# Editing a minibinder against Geobacter FlgN

The target is the flagellar biosynthesis protein FlgN from Geobacter.

Target sequence: MTAADLTALLASGEELYNLLLSEAEALLRNFDTNSAEDFEQAVACRERIMTSLDDFNGRLSALSSQGSGHGDAEQLLSSFHRLQEESTKKIVELDSLVIALARERLVTLGEEMSALARGKSALHSYEGGREERHNMSRTA

Starting binder, the first template: MKKSDRSDKDEVAEKIYRILFKLASILLKLMIHIIIHEGLHHGDDHGGHVFKLKEDLEKFLKKKKKKFYKRKRRRRRRKKKRKKRKK

Predicted complex (target, then binder):
């Protein structure tokens, strides 16, 4: 293990977190225009980034097991963990807003389906009154 | 006609629930990563909030799927009854 190898690995990890943050920002920004399919594709993209992050964490764990004792390594890791923490907090905040908005949309969608059921029943009664001569044996 | 429109809304809703569950799962994984590294922000409710959010979504999805399949079965039974008892 060399300091150059650790620096390159940590740079790749930082890029993954920047991509996750960018994706979270885009998902919130596009919330009103996204279809369910658009959301599905955006989350699938996030899952691919998470898979890369899993690979990164495995490599970092392996280097940590081998390379104990480098003072420069400790400072590089400290800086990375700060970025990781700050990025994660922002991603959590953005995605929590998306989840809350989507849950509210789901509630509204449920209310619309209920209103359609009531409106269909009311429309049927109203149409029956207007078609009195046309369909007399509709009820009872 | 109009039943087609309602069925489309149900399908969209189910997709959204699955997407939200996946997103909450991603968030929980990210929070676990920072907890393992023992950052100084463990006193914040972020991790607990995400965990509870994921559990609430999972329970909600289970209820929605169960209710959805019950409605489908009831409609099929009523349709069969009508054909049989035709009257």
């Amino acid at each position: 293990m060399t300091a150059a190898d650790l620096t390159a690995l940590l740079a790749s990890g930082e890029e993954l977190y920047n991509l996750l943050l960018s994706e979270a920002e885009a998902l919130l920004r596009n919330f009103d225009t996204n279809s369910a399919e658009d959301f599905e594709q955006a989350v699938a993209c996030r899952e691919r980034i998470m898979t890369s992050l899993d690979d990164f964490n495995g490599r970092l764990s392996a280097l940590s097991s081998q390379g104990s004792g480098h003072g420069d390594a400790e400072q590089l890791l400290s800086s990375f963990h700060r970025l990781q923490e700050e990025s994660t907090k922002k991603i959590v905040e953005l995605d929590s807003l998306v989840i809350a908005l989507a849950r509210e949309r789901l509630v509204t969608l449920g209310e619309e389906m209920s209103a359609l059921a009531r409106g269909k029943s009311a429309l049927h009664s109203y149409e029956g009154g207007r078609e009195e001569r046309h369909n007399m044996s509709r009820t009872a | 006609m109009k039943k087609s429109d309602r069925s489309d809304k149900d399908e969209v809703a189910e997709k959204i629930y699955r997407i939200l569950f996946k997103l909450a799962s991603i968030l929980l994984k990210l929070m676990i990563h920072i907890i393992i590294h023992e950052g100084l922000h463990h006193g914040d409710d972020h991790g607990g909030h995400v965990f509870k959010l994921k559990e609430d979504l999972e329970k909600f999805l289970k209820k929605k799927k169960k209710k959805f399949y019950k409605r489908k079965r009831r409609r099929r039974r009523r349709k069969k009854k009508r054909k049989k008892r035709k009257k």

All structures and effects on binding described here are computed, not measured.

## A13M/L27H/H46W/L57W

A13M/L27H/H46W/L57W is predicted to weaken binding to the target greatly. In the template, L27 of the first helix rests against target I91, V92 and D95, while the other edited residues only graze FlgN. A polar histidine may suit this largely nonpolar patch poorly, but the mutant cannot be placed reliably, and its other, bulky replacements may share the blame.

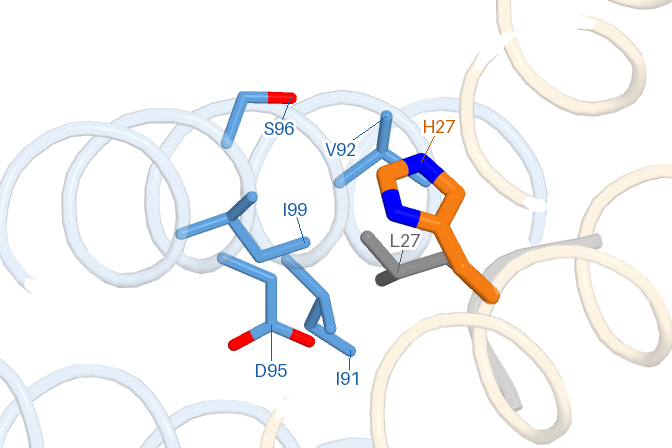
L27H beside target I91, V92, D95 and I99, with the old side chain gray, the new one orange and target residues blue. Dashes in these pictures mark polar contacts in a single prediction; the description keeps to bonds found in a majority of the models.

## D10A/M31L/L53I

Our model suggests that D10A/M31L/L53I does not appreciably affect recognition of the target. Leucine at binder position 31 covers target V92 as methionine does, consistent with a conservative exchange. Binder position 10 still skims target M113, and the new I53 only brushes target V92 and S96. The template stays.

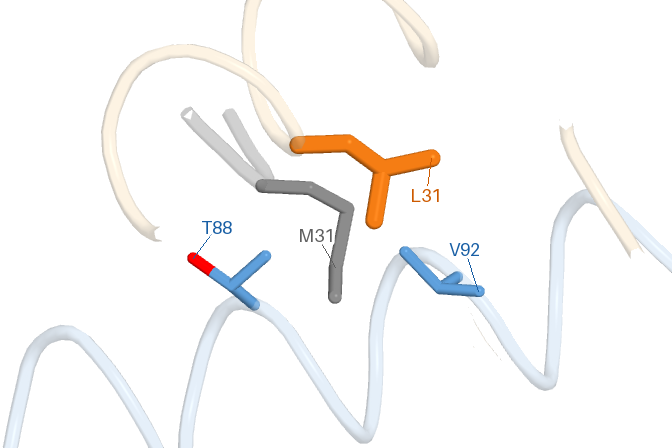
M31L beside target T88 and V92.

## Y17M/M31N/G39H

Introducing Y17M/M31N/G39H leaves predicted affinity about the same, and the edits are not kept. Binder M17 preserves the tyrosine's contact with target L106, N31 loosens the contact with target V92, and loop residue H39 finds no lasting partner. Elsewhere, binder F60 gains target L106 and V107 and binder K15 gains target E40, possibly in compensation.

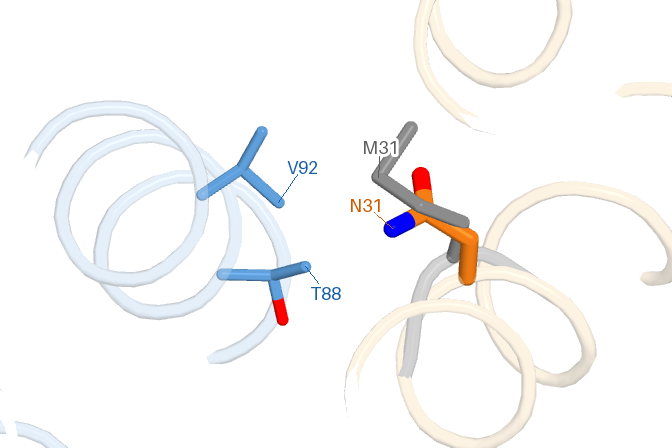
M31N beside target T88 and V92.

## L23N/L27Q/L53N

L23N/L27Q/L53N strongly disfavors binding in the model. Template L23 and L27 together cover target I91, V92, D95 and I99, whereas the mutant has no dependable bound arrangement. Amides are costly to bury without hydrogen-bond partners, so exchanging these leucines together probably undermines the nonpolar center of the interface.

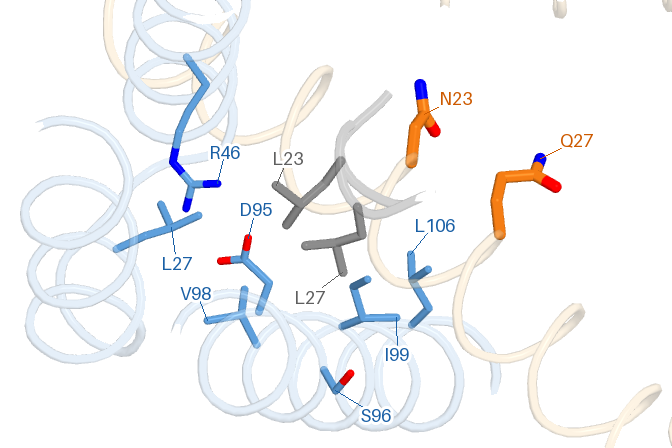
L27Q and L23N laid onto the template's pose, near target L27, R46, D95, V98 and I99.

## I16V/Y17Q/K29R

By the model's reckoning, the I16V/Y17Q/K29R mutant is a weaker binder than the template. Binder I16 and Y17 originally meet target L106, while K29 lies on target M50 and forms a salt bridge with D54. Less nonpolar coverage of L106 is a possible cause, though the mutant's placement is too uncertain to tell.

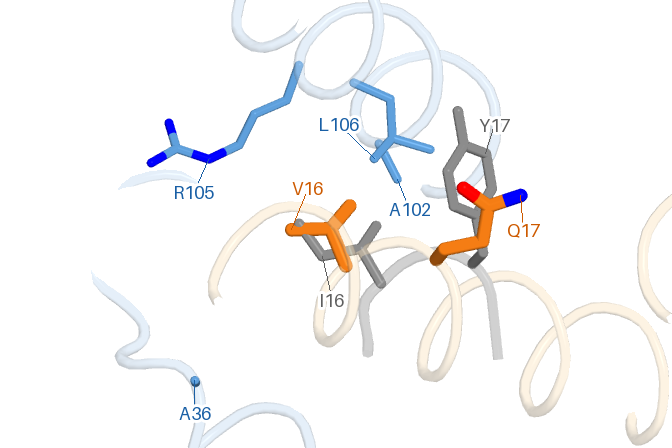
I16V and Y17Q near target A36, A102, R105 and L106.

## Y17A/K29Y/E38H

Y17A/K29Y/E38H is predicted to strengthen binding. Binder H38 packs against target Q84 and T88, where glutamate makes no lasting contact, and Y29 keeps target M50 while giving up the salt bridge. Binder A17 largely releases target L106, which binder F60 picks up. The new contact at the end of the first helix may outweigh the losses, although no edit is isolated. This mutant becomes the template.

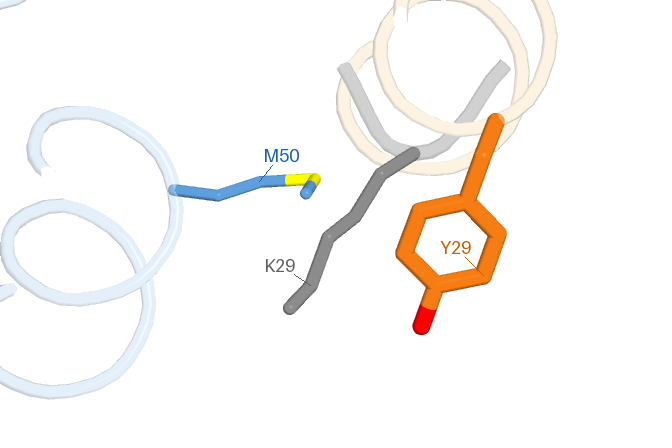
K29Y beside target M50, with the old binder laid onto the new pose.

## I34V/H37Y/V50Y

Our model suggests that I34V/H37Y/V50Y hinders recognition of the target. The shorter binder V34 keeps target T88 but loses I91, while Y37 preserves the hydrogen bond to target N57. On the second helix, Y50 hardly reaches target V92, and contacts with target S96, I99 and L106 disappear. The bulky ring may displace that helix.

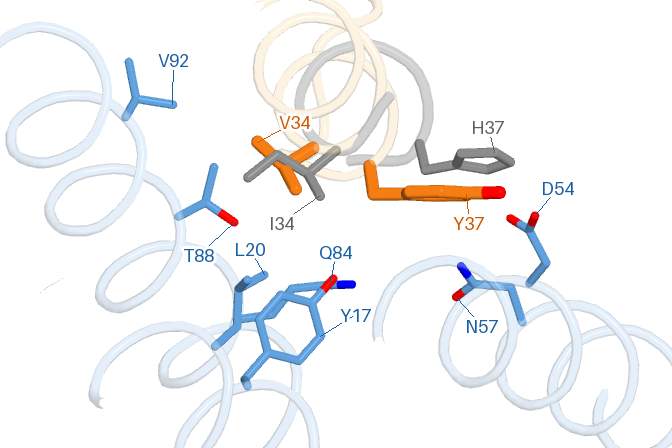
I34V and H37Y near target Y17, L20, N57 and T88.

## L27P/F60Y/F68Y

Introducing L27P/F60Y/F68Y sharply decreases predicted affinity. Template L27 sits among target R46, D95, V98 and I99; F60 meets target R103, L106 and V107; and F68 meets target M113. No credible complex emerges for the mutant. Proline lacks the backbone hydrogen-bond donor that a helix needs and plausibly distorts the first helix, though the added hydroxyls may also contribute.

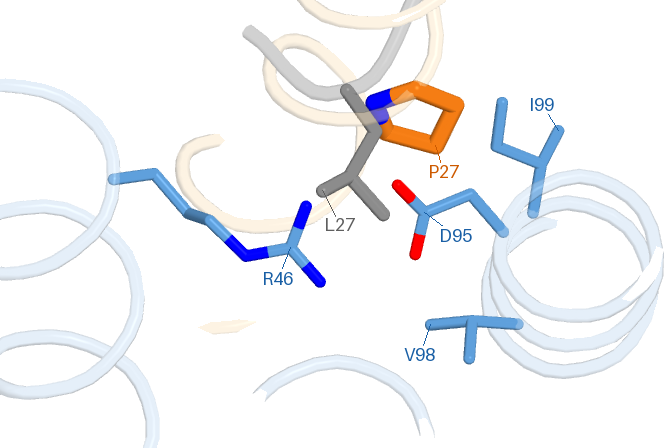
L27P laid onto the template's pose, among target R46, D95, V98 and I99.

## V12E/A24L/H37Y

V12E/A24L/H37Y favors binding in the model, and all three edits enter the template. Binder A24 scarcely reaches target I99, whereas leucine lies against both I99 and A102, apparently filling spare nonpolar space. Binder E12 grazes target A36, and Y37 stays on target N57 without the hydrogen bond. H37Y also occurs in an unsuccessful mutant above, so it does not ensure a gain.

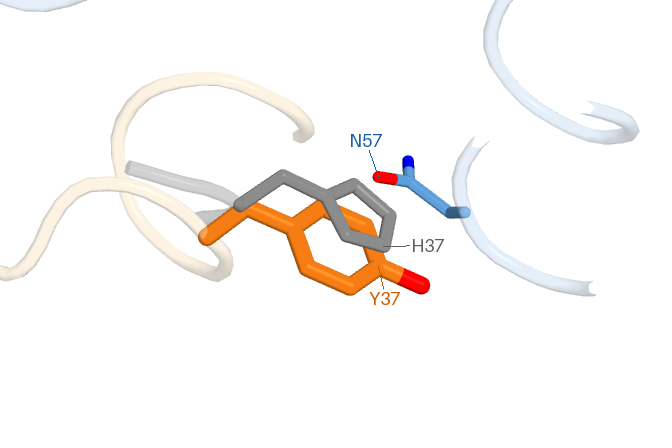
H37Y beside target N57.

## E12A/A13S/L30R/H46Y

The E12A/A13S/L30R/H46Y mutant is modelled as about as good a binder as the template, which is retained. Binder R30 keeps target M50 and adds I91, presumably through its aliphatic stem, but brings its charge near target R46. Binder Y46 holds target K89 while losing T88 and V92, and other contacts with target V92 and I99 lapse. The contacts do not explain why this costs so little.

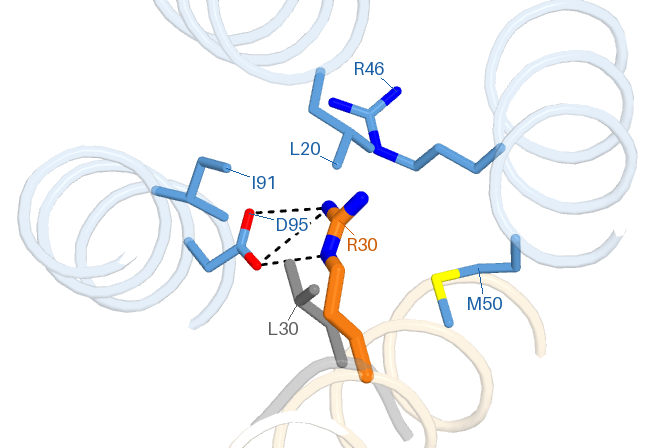
L30R among target L20, R46, M50, I91 and D95.

## R6E/I16W/H46Q

R6E/I16W/H46Q is expected to weaken binding. Binder I16 touches target A36 and L109, while tryptophan spreads across F31, A36, F39, R105 and L106. However, binder L20 loses target F39, Q46 gives up target T88 and V92, and position 6 remains peripheral. The large indole may gain its contacts by crowding a neighbor.

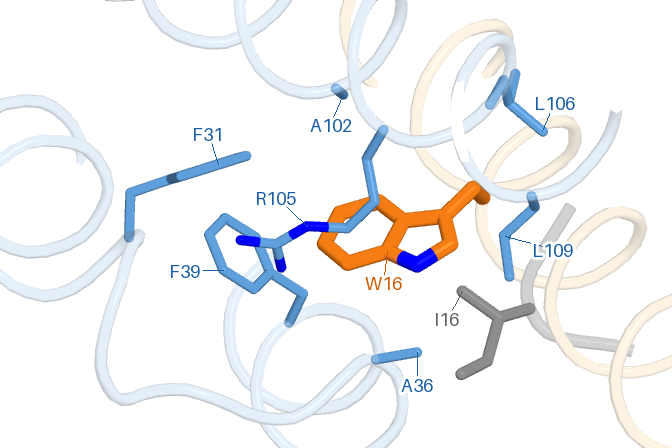
I16W among target F31, A36, F39, R105 and L106, with the old binder laid onto the new pose.

## E12K/L20R/L30I/H38N

Our model suggests that E12K/L20R/L30I/H38N severely hinders recognition. Template L20 nestles among target F39, R105 and L106, and H38 hydrogen-bonds to target Y17, Q84 and T88. Arginine would put a positive charge beside R105, and asparagine may be too short for the histidine's bonds. Both explanations are tentative because the mutant's position is unresolved.

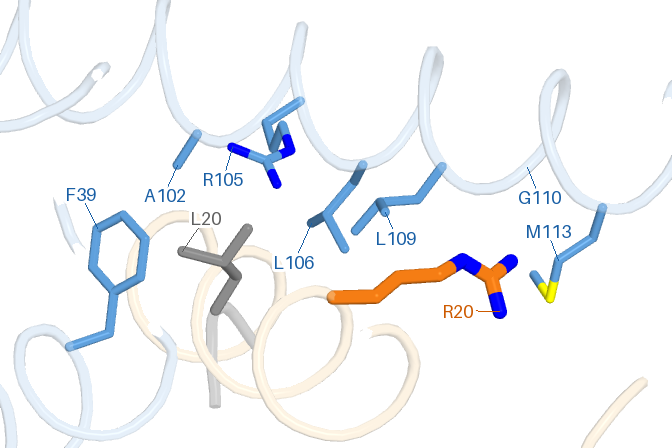
L20R laid onto the template's pose, near target F39, R105, L106 and L109.

## L20I/L27A/F60Q

Introducing L20I/L27A/F60Q leaves computed affinity essentially unchanged, and the template stands. The binder sits differently: I20 meets target A102 instead of F39, R105 and L106; A27 leaves target V98 and I99; and Q60 releases target R103 and L106. These losses do not account for the neutral outcome, though the alternative placement may compensate.

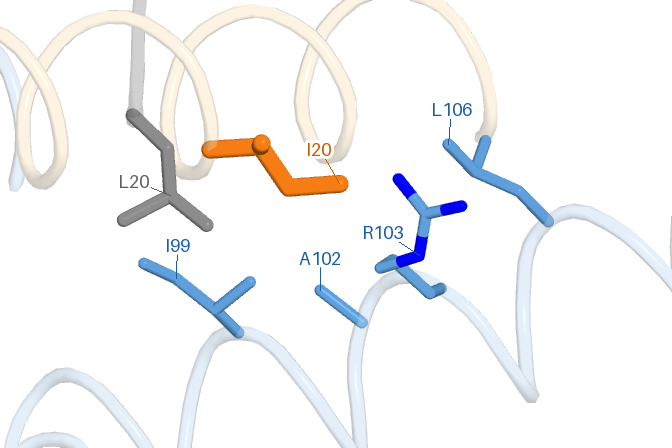
L20I near target I99, A102, R103 and L106, with the old binder laid onto the new pose.

## I19R/L23A/L57Q

I19R/L23A/L57Q heavily disfavors predicted binding. Binder R19 forms a salt bridge with target E40 but abandons A36 and F39. As the binder shifts, its A23 trades target L27 and V43 for F39 and E40, and its Q57 loses target I99. The new charge pair seems unable to replace the original nonpolar fit.

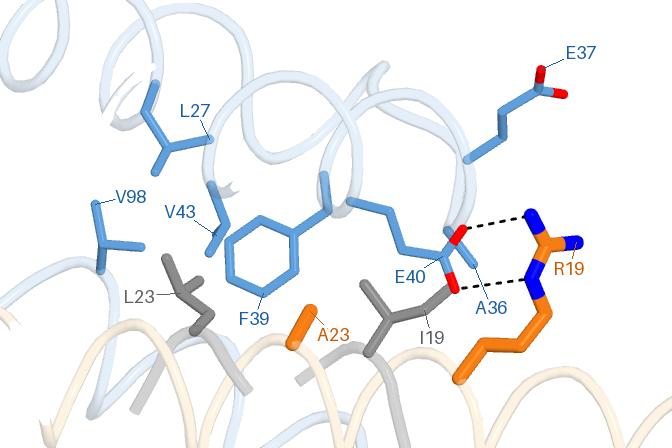
I19R and L23A near target L27, E37, F39, E40 and V43.

## L24F/L30G/F60P

By the model's reckoning, the L24F/L30G/F60P mutant binds more weakly than the template. Binder F24 keeps target I99 and exchanges A102 for R103, G30 nearly loses target M50, and P60 leaves target R103 and L106. Glycine and proline both tend to destabilize helices, which may explain why the second helix also loses target K89 and V92.

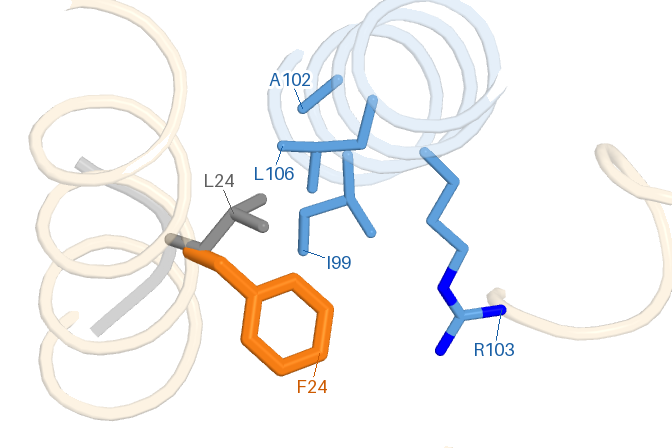
L24F beside target I99, A102, R103 and L106.

## I19K/Y29F/H38Y

I19K/Y29F/H38Y is predicted to weaken binding substantially. Binder K19 retains target A36 but not F39 or E40. Binder F29 loses target M50 and, lacking a hydroxyl, the hydrogen bond to D54. Binder Y38 touches target T88 without the histidine's hydrogen bonds. The binder shifts, plausibly because anchors along its first helix fail together.

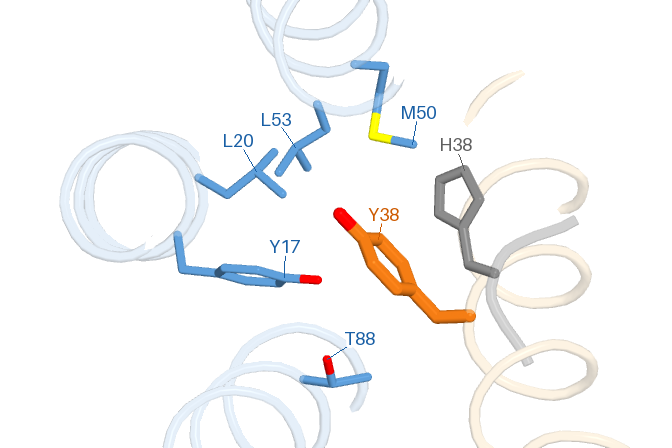
H38Y near target Y17, L20 and T88, with the old binder laid onto the new pose.

## R6Q/I19F/H33D/H41K

Our model suggests that R6Q/I19F/H33D/H41K enhances recognition, and the edits are adopted. Binder F19 lies against target F39 and E40, while nearby I16 gains target F39 and E12 hydrogen-bonds to the backbone of target A36. Binder D33 keeps the hydrogen bond to target N57 despite the like charge of D54; Q6 and K41 have no lasting partners. Better packing around F39 may drive the gain, but the edits are not separated.

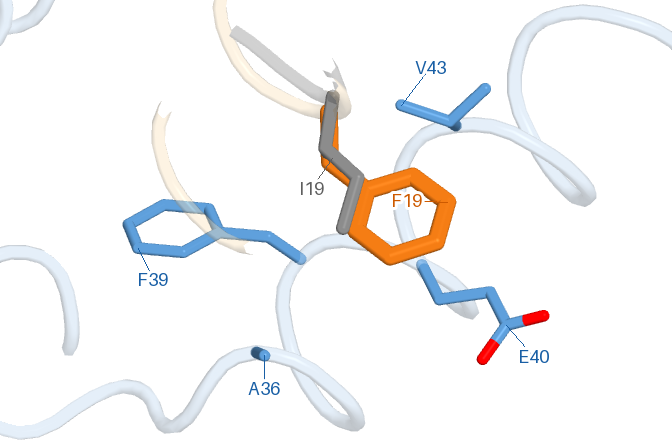
I19F beside target A36, F39, E40 and V43.

## The final design and what FlgN favors

The best design carries R6Q/V12E/Y17A/I19F/A24L/K29Y/H33D/H37Y/E38H/H41K and is predicted to bind far better than the starting binder.

Final sequence: MKKSDQSDKDEEAEKIARFLFKLLSILLYLMIDIIIYHGLKHGDDHGGHVFKLKEDLEKFLKKKKKKFYKRKRRRRRRKKKRKKRKK

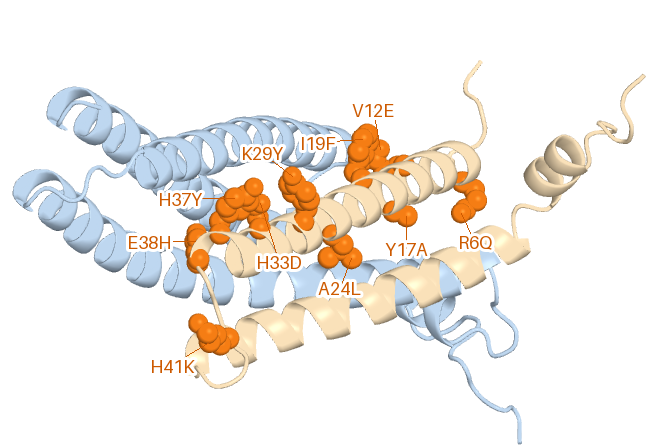
The final complex, with the target pale blue, the binder pale orange and side chains that differ from the start as orange spheres.

The predictions favor a long nonpolar stripe on the binder's first helix. Binder I16, F19 and L20 surround target F39, binder L23 meets target L27, and binder L24 and L27 cover target I99. Binder I26, L30 and I34 extend the stripe over target V43, M50 and T88. Toward the helix's end, hydrogen-bonding side chains are preferred: tyrosine at 29 for target D54, a polar residue at 33 for target N57, and histidine at 38 for target Y17 and Q84. On the second helix, V50, L53, L57 and F60 add nonpolar support from target V92 to L106.

The predictions disfavor mutants with proline or glycine within the helices, positive charge at binder positions 19 or 20, polar residues at both 23 and 27, or large rings at 16 or 50. Binder positions 17 and 31 appear more tolerant, and alanine at 27 and glutamine at 60 are accommodated in a different placement. Because every mutant combines edits, each single-position preference remains an inference.